# Designing a minibinder against a helical surface of a RidA family protein

This site poses a problem of mixed chemistry. On the target, a RidA family protein from Oscillospiraceae, hydrophobic side chains lie among charged and polar ones along helices and their adjoining loops. A binder has to cover the nonpolar surface while leaving each nearby charge either a partner or access to water.

Target sequence: MKELVVSKNVFVTDDFSQAMKVGDLLYLSGITARNEKGEILEKDFEAQTVRIFKNIESILKEAGAVLDDVIKFTVYLKDINNLGKFRELRNQFFSAPRPPSTAVEVTGLVPGAIVEVEVIVDCGKR

Starting minibinder, 76 residues: MSDEELEALLRKAKAKARSRRDGGGAVVVVYDYEDENGRYYRAIFALYDDDDDDGLSATAVVRPLSPAEVAARRRQ

Backbone model:
């Protein structure tokens, strides 16, 4: 049985769901630094990354989960040279051990985005 | 964490960001703090210039520290 999870503090659109829970697993859409109006106001990699984690946390809260419940990262970077910065920032938000992670460089993301993060979350203890 | 504690940390983070001389990059400031009840948290602030002339804008995330992180902090 699948259930939608929606945070009103994160951009809402009819084009895709923010997250879907199947059993104990929560699958998020790729998350950018969009605010609830769909705008990306942060121009720097670090600021967009912090906004992304705030957006992810807001969605997880609606499912009764926390950031440390994340079990997989997929990271899309406009510039792979930011991978070191991404890891440093992520380590402030997530305690060890950190989940499996894939990072790739991409030609394009939605306008204004320089980073996008997709996560899978285990809500089983929640 | 009380709203008052968070606001105090935000003011401190903004002061630190304003002392920087970097020409337009965002500043990330991290504080670990203990509340009145002995619980530990990490506050993470991203501070950046915005277009509305109010000075610095901030995005904040506050999370509890894990038991391992608390243990590591107490060894310091």
């Amino acid at each position: 049985m699948k259930e939608l999870v929606v945070s009103k503090n994160v951009f809402v659109t009819d084009d895709f769901s923010q997250a879907m829970k199947v059993g104990d697993l929560l699958y998020l859409s790729g998350i950018t630094a969009r605010n609830e109006k769909g705008e990306i106001l942060e121009k720097d990699f670090e600021a967009q990354t912090v906004r992304i984690f705030k957006n992810i946390e807001s969605i997880l809260k609606e499912a009764g989960a926390v950031l440390d419940d994340v079990i997989k990262f997929t990271v899309y970077l406009k510039d792979i040279n930011n991978l070191g910065k991404f890891r440093e920032l992520r380590n402030q938000f997530f305690s060890a051990p950190r989940p499996p992670s894939t990072a790739v460089e991409v030609t394009g993301l939605v306008p204004g985005a320089i980073v996008e993060v997709e996560v899978i979350v285990d809500c089983g203890k929640r | 964490m009380s709203d008052e504690e968070l606001e105090a940390l935000l003011r401190k983070a903004k002061a630190k960001a304003r002392s920087r001389r970097d020409g337009g990059g965002a500043v990330v400031v991290v504080y670990d703090y203990e509340d009145e009840n002995g619980r530990y948290y990490r506050a993470i602030f991203a501070l950046y210039d915005d277009d509305d002339d109010d000075g610095l804008s901030a995005t904040a995330v506050v999370r509890p520290l894990s038991p391992a992180e608390v243990a590591a902090r107490r060894r310091q």

All structures and outcomes here are computed: a prediction of the interface, rather than an experiment, decides how each mutant fares.

The starting binder lays three strands against the target. On the first, V28 touches target E46 and L89. On the second, R42 and I44 meet the region around target Q92, A46 sits against target A47 and V50, and Y48 hydrogen-bonds to target E42. The third presents T59, V61 and R63. Each mutant is made from the best design so far and compared with it.

## The third strand and its neighbours

The first mutant combines V61E, R63M and E69I, and computed binding goes down sharply. In the starting design, binder V61 rests against target K54 and F93, while binder R63 hydrogen-bonds to the backbone of target Q92 and F93. E69, on the binder's second helix, touches target S95. The mutant has no reliable predicted placement, so its contacts are unknown. A carboxylate beside a phenyl ring and the loss of arginine's hydrogen-bond donors are both plausible costs, but the changes cannot be separated.

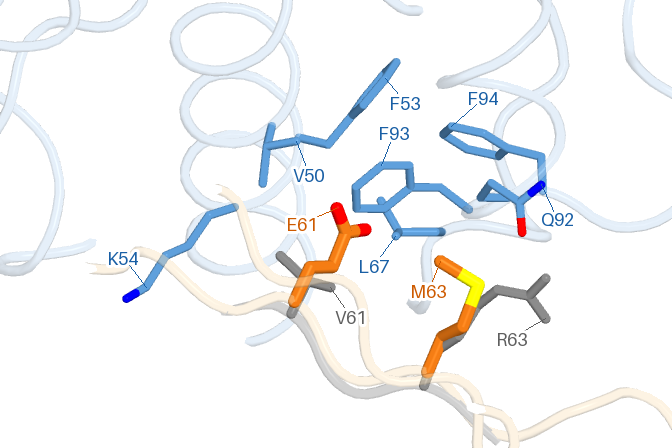
R63M and V61E are laid onto the earlier design's pose near target K54, Q92 and F93, with old side chains gray, new ones orange and target residues blue. The close-ups each come from a single predicted structure, whose polar contacts are dashed; some don't hold up in repeat predictions, and the text doesn't count them.

With G25K, T59W and R63W, computed binding again falls steeply. Binder G25 lies in a loop that grazes target D44, and binder T59 fits against target V50, R51 and K54, hydrogen-bonding to R51. The prediction no longer settles on a bound arrangement. Two tryptophans on one strand may be too bulky for this face, and neither reproduces the polar chemistry it replaces.

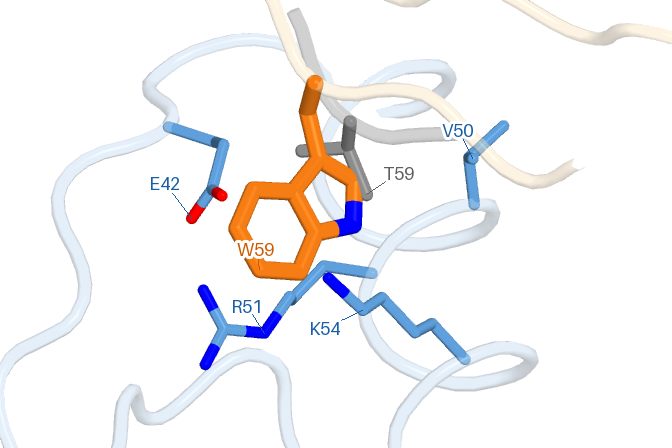
T59W is shown with target E42, V50, R51 and K54.

## The first strand and the loops around it

A26M, a single change in the loop before the first strand, sends computed binding far down. Binder A26 lies against target D44 and A47, and its backbone hydrogen-bonds to D44. No dependable complex is predicted with methionine. A backbone hydrogen bond needs a close approach, so the longer side chain may hold the loop too far away.

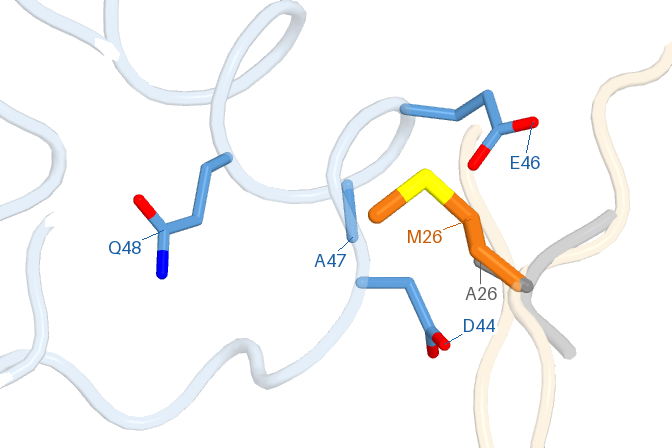
A26M is overlaid on the earlier design's pose beside target D44, E46, A47 and Q48.

V28K also lowers computed binding by a wide margin. The binder's valine contacts target E46 and L89. Lysine could in principle pair with that glutamate, but the mutant cannot be placed with confidence. A likely reading is that this strand position suits a compact nonpolar group, and that a charge beside target L89 costs more than an ion pair could return.

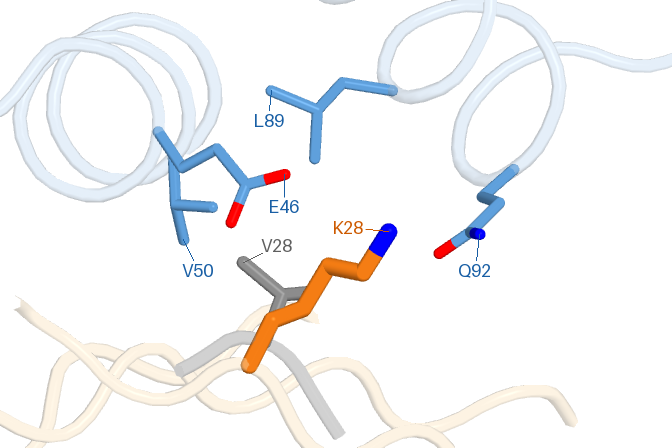
V28K appears among target E46, V50, L89 and Q92.

Combining G25E, V28F and I44Y brings a large drop in computed binding. Binder I44, on the second strand, originally leans on target Q92 and F93, and the mutant's contacts are too uncertain to read. Aromatic rings at binder positions 28 and 44 could crowd the face of the sheet, while the new glutamate could repel target D44. Any of these might account for the loss.

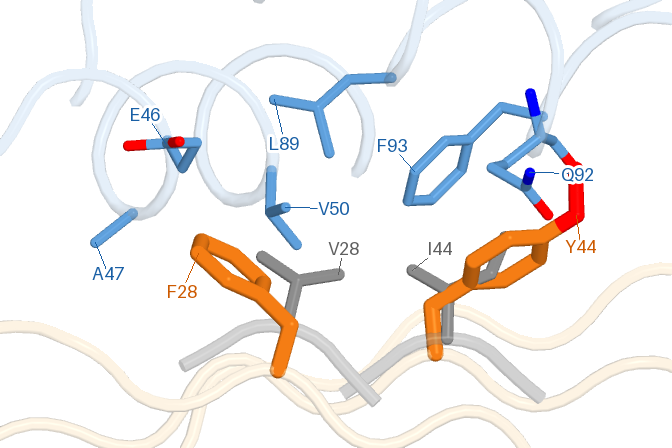
I44Y and V28F are drawn with target E46, V50, L89, Q92 and F93.

N37S leaves computed binding about level. This binder loop position makes no lasting contact with the target as either asparagine or serine, which fits the indifference to a swap of small polar groups. The change is not kept, and the starting sequence remains the best design so far.

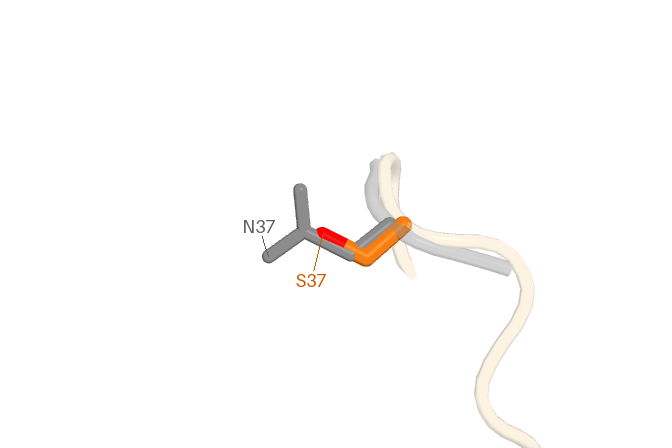
N37S is shown with no target residue close enough to draw.

## The second strand and the surrounding face

Computed binding drops steeply when R42H, A46M and V61Y are made together. Binder R42 hydrogen-bonds to target Q92, binder A46 faces target A47 and V50, and binder V61 meets target K54 and F93. The mutant yields no trustworthy arrangement. Histidine has less reach than arginine, and the other changes add bulk where the sheet meets the target, so lost bonding and crowding are both candidates.

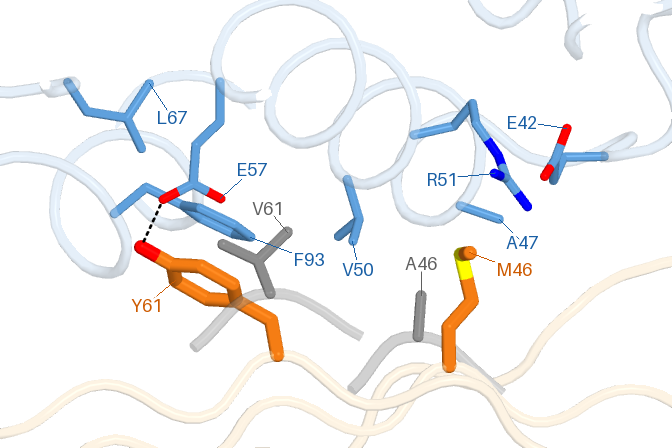
V61Y and A46M are seen against target A47, V50, R51, E57 and F93.

The next mutant carries R42E, I44K and R63L, and its computed binding is far lower. All three original binder residues engage target Q92, and I44 and R63 also touch target F93. Where their replacements sit is unresolved. The combination removes both arginines' hydrogen-bond donors and puts a charge at a nonpolar contact, which probably undermines this whole end of the interface.

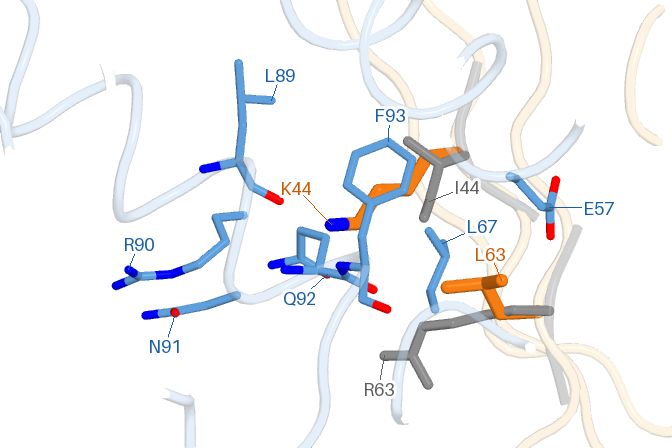
R63L and I44K are superimposed on the earlier design's pose near target L89, Q92 and F93.

A26G, R42E and E69D together take computed binding down heavily, and no credible complex emerges. Glycine removes the binder methyl group lying near target D44 and A47 and makes the loop more flexible. Glutamate cannot donate a hydrogen bond to target Q92 as arginine does, and aspartate shortens the reach toward target S95. R42E is shared with the previous mutant, but neither tests it alone.

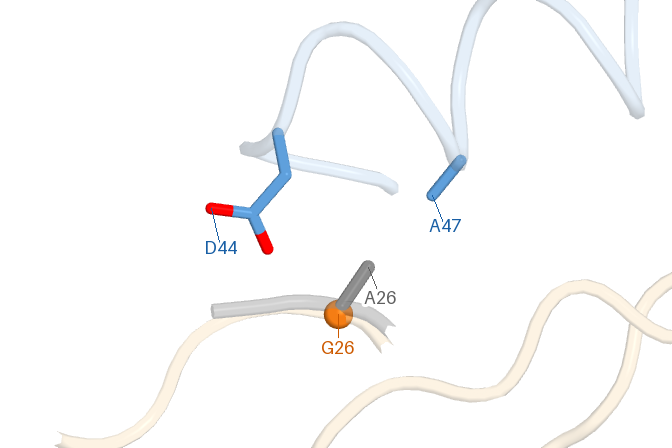
A26G is placed on the earlier design's pose next to target D44 and A47.

## Along the third strand and the edge loops

With T59Q alone, computed binding goes down. The binder's glutamine forms a hydrogen bond to target K54, but gives up threonine's packing against target V50, R51 and K54 and its hydrogen bond to R51. A polar link at the tip of a flexible side chain appears to be a poor trade for a close fit near the strand.

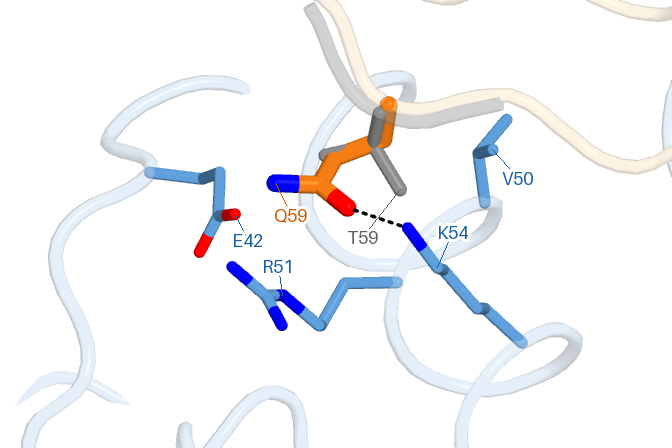
T59Q is displayed beside target E42, V50, R51 and K54.

S66Q makes little difference to computed binding. The serine, in the binder loop after the third strand, only brushes target S95. Glutamine rests against S95 and hydrogen-bonds to target D68, and binder T59 gains a hydrogen bond to target E42. These added bonds may simply replace similar ones to water. The change is not carried forward.

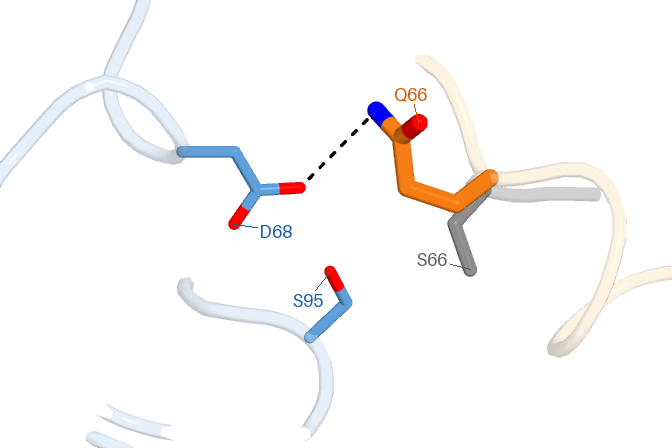
S66Q is pictured with target D68 and S95.

Under V61N, computed binding plunges. Asparagine is close to valine in size, yet the binder loses any well-defined position on the target. Valine's contacts with target F93 and K54 suggest why: an amide is a poor partner for a phenyl ring or the hydrocarbon stem of a lysine. Asparagine also favors strands less. This single change points to a need for nonpolar character at binder position 61.

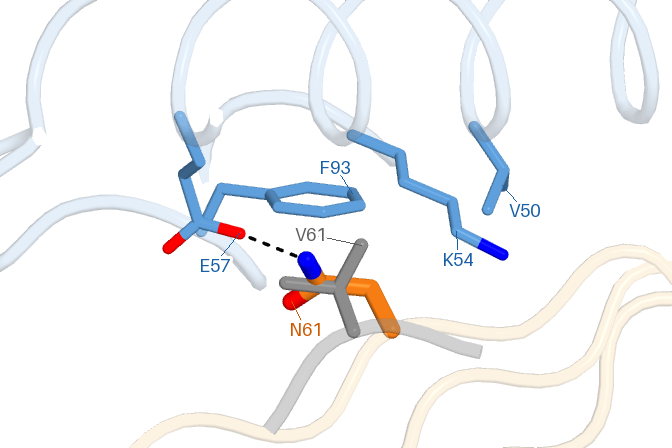
V61N is shown amid target V50, K54, E57 and F93.

T59Y brings computed binding down. The tyrosine still lies against target R51 and K54, but the contact with target V50 and the hydrogen bond to R51 disappear. Farther off, binder A26 stops packing against target D44, binder Y48 loses its hydrogen bond to target E42, and binder E69 leaves target S95. Such scattered losses suggest that the ring shifts the whole binder.

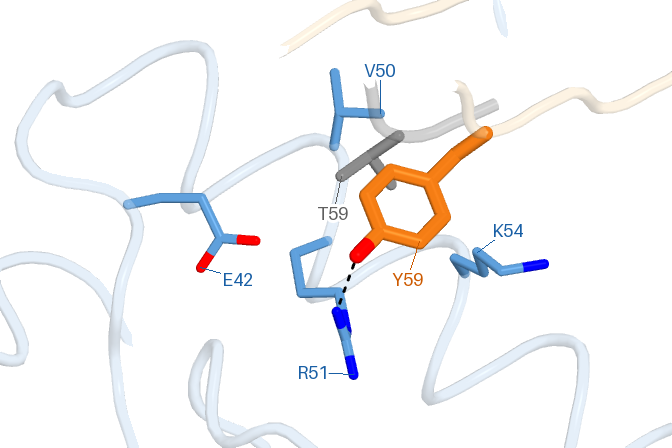
T59Y is drawn alongside target E42, V50, R51 and K54.

With G25K, A26S and T59V, computed binding goes up. Binder K25 only grazes target D44, as glycine does. Binder S26 keeps the backbone hydrogen bond to D44 and adds one from its hydroxyl, in place of alanine's packing against target D44 and A47. Binder V59 retains the contacts with target V50, R51 and K54 without threonine's hydrogen bond.

Serine offers the aspartate a partner with little added bulk, while valine preserves threonine's branched shape and, unlike glutamine or tyrosine, its contact with target V50. Both are reasonable sources of the gain, though no change is isolated. All three are carried forward in the new best design so far.

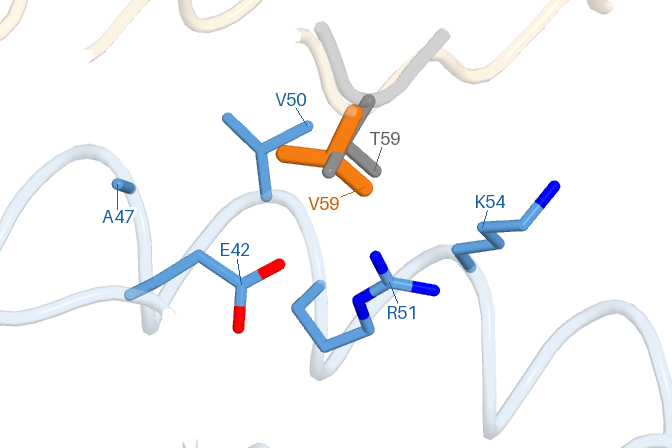
T59V appears with target E42, A47, V50, R51 and K54.

## The sheet opposite target F93, and the binder's second helix

I44M raises computed binding. Where the binder's isoleucine touches target Q92 and F93, methionine reaches a hydrophobic cluster formed by target V50, F53, L89 and F93. Its neighbours adjust as well: binder R42 now lies against F93, and binder V61 gains target F53 and E57. The hydrogen bonds from binder R42 to the target Q92 side chain and from binder R63 to the Q92 backbone are lost.

A flexible, unbranched side chain seems to reach nonpolar surface that isoleucine cannot, and this apparently outweighs the polar losses. M44 joins the best design so far.

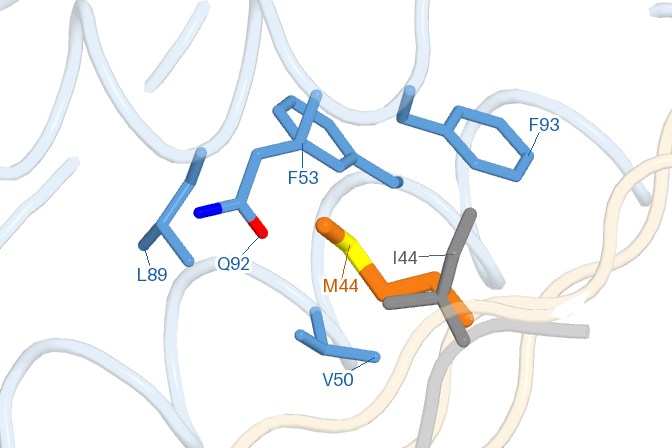
I44M is shown facing target V50, F53, L89, Q92 and F93.

A mutant with D22E, M44I and R73Y sees computed binding go down. Binder positions 22, in a loop, and 73, in the second helix, have no persistent target contact before or after. Isoleucine returns to target Q92 and F93 and the earlier hydrogen bonds to Q92 reappear, while binder R42 and V61 lose their added packing. The reversal is the likeliest cause, since it mirrors the single change just described, although the other two could contribute. M44 stays.

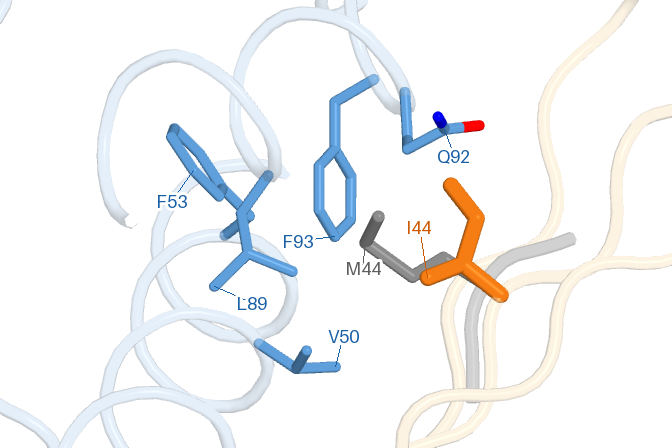
M44I is viewed with target V50, F53, L89, Q92 and F93.

After A43F, V59E and R63V, computed binding is down severely. In the best design so far, binder A43 on the second strand scarcely reaches target F93, and binder V59 sits against target V50 and R51. Binder R63 contacts target D68, F93 and F94, forming a salt bridge to D68 and a hydrogen bond to the F93 backbone. The mutant's placement is unreliable. Valine cannot supply arginine's polar links, glutamate brings a charge near target V50, and phenylalanine adds bulk, but their shares of the loss are unknown.

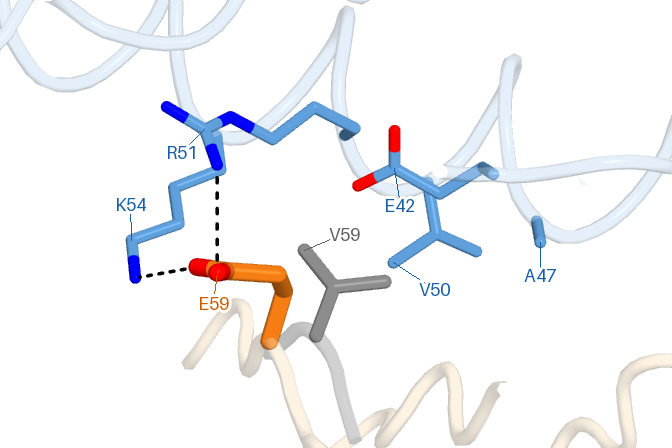
V59E is set among target E42, A47, V50, R51 and K54.

Computed binding holds about steady with A72E. Neither alanine nor glutamate at this position in the binder's second helix keeps contact with the target, so the new charge has no evident partner there. The change is left out.

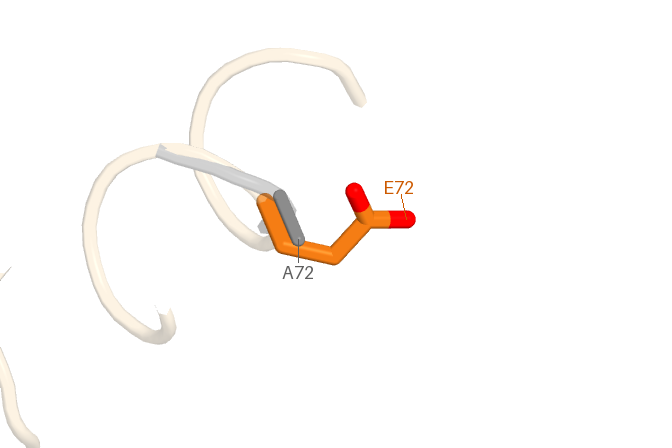
A72E is drawn without target residues, as none lies close enough.

## The interface as a whole

The best design overall carries G25K, A26S, I44M and T59V, and its computed binding is far above that of the starting design.

Final sequence: MSDEELEALLRKAKAKARSRRDGGKSVVVVYDYEDENGRYYRAMFALYDDDDDDGLSAVAVVRPLSPAEVAARRRQ

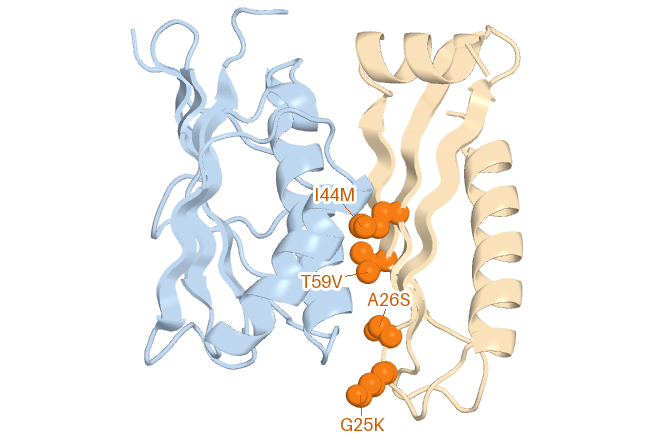
The final complex shows the target in pale blue and the binder in pale orange, with side chains that differ from the start as orange spheres.

The predictions favor a closely fitted nonpolar centre on the binder's sheet. The clearest evidence is for methionine at binder position 44, reaching target V50, F53, L89 and F93. Around it, compact binder residues cover the neighbouring surface: V28 at target E46 and L89, A46 at target A47 and V50, V59 at target V50 and R51, and V61 at target F53, K54, E57 and F93.

At the margins, the favored design uses polar groups with specific partners. At one end, binder S26 hydrogen-bonds to target D44 through both backbone and side chain, and binder Y48 bonds to target E42. At the other, binder R42 and R63 bond to the backbone of target Q92 and F93 respectively, and R63 pairs with target D68. Binder P64 touches target V66, and binder E69 touches target S95, though it sits close to the like charge of D68. Support for these roles is less direct, because Y48 and P64 are never varied and the others change only in combinations.

The predictions disfavor lysine at binder position 28, asparagine at 61, methionine at 26, and glutamine or tyrosine at 59. Combinations that add several bulky groups to the sheet or replace either interface arginine also lower computed binding sharply, while single changes away from the target or an extra hydrogen bond at the rim do little. As modelled, this target wants a flexible hydrophobic side chain reaching its phenylalanines, small nonpolar residues around that, and hydrogen-bond donors at its acidic edges and exposed backbone.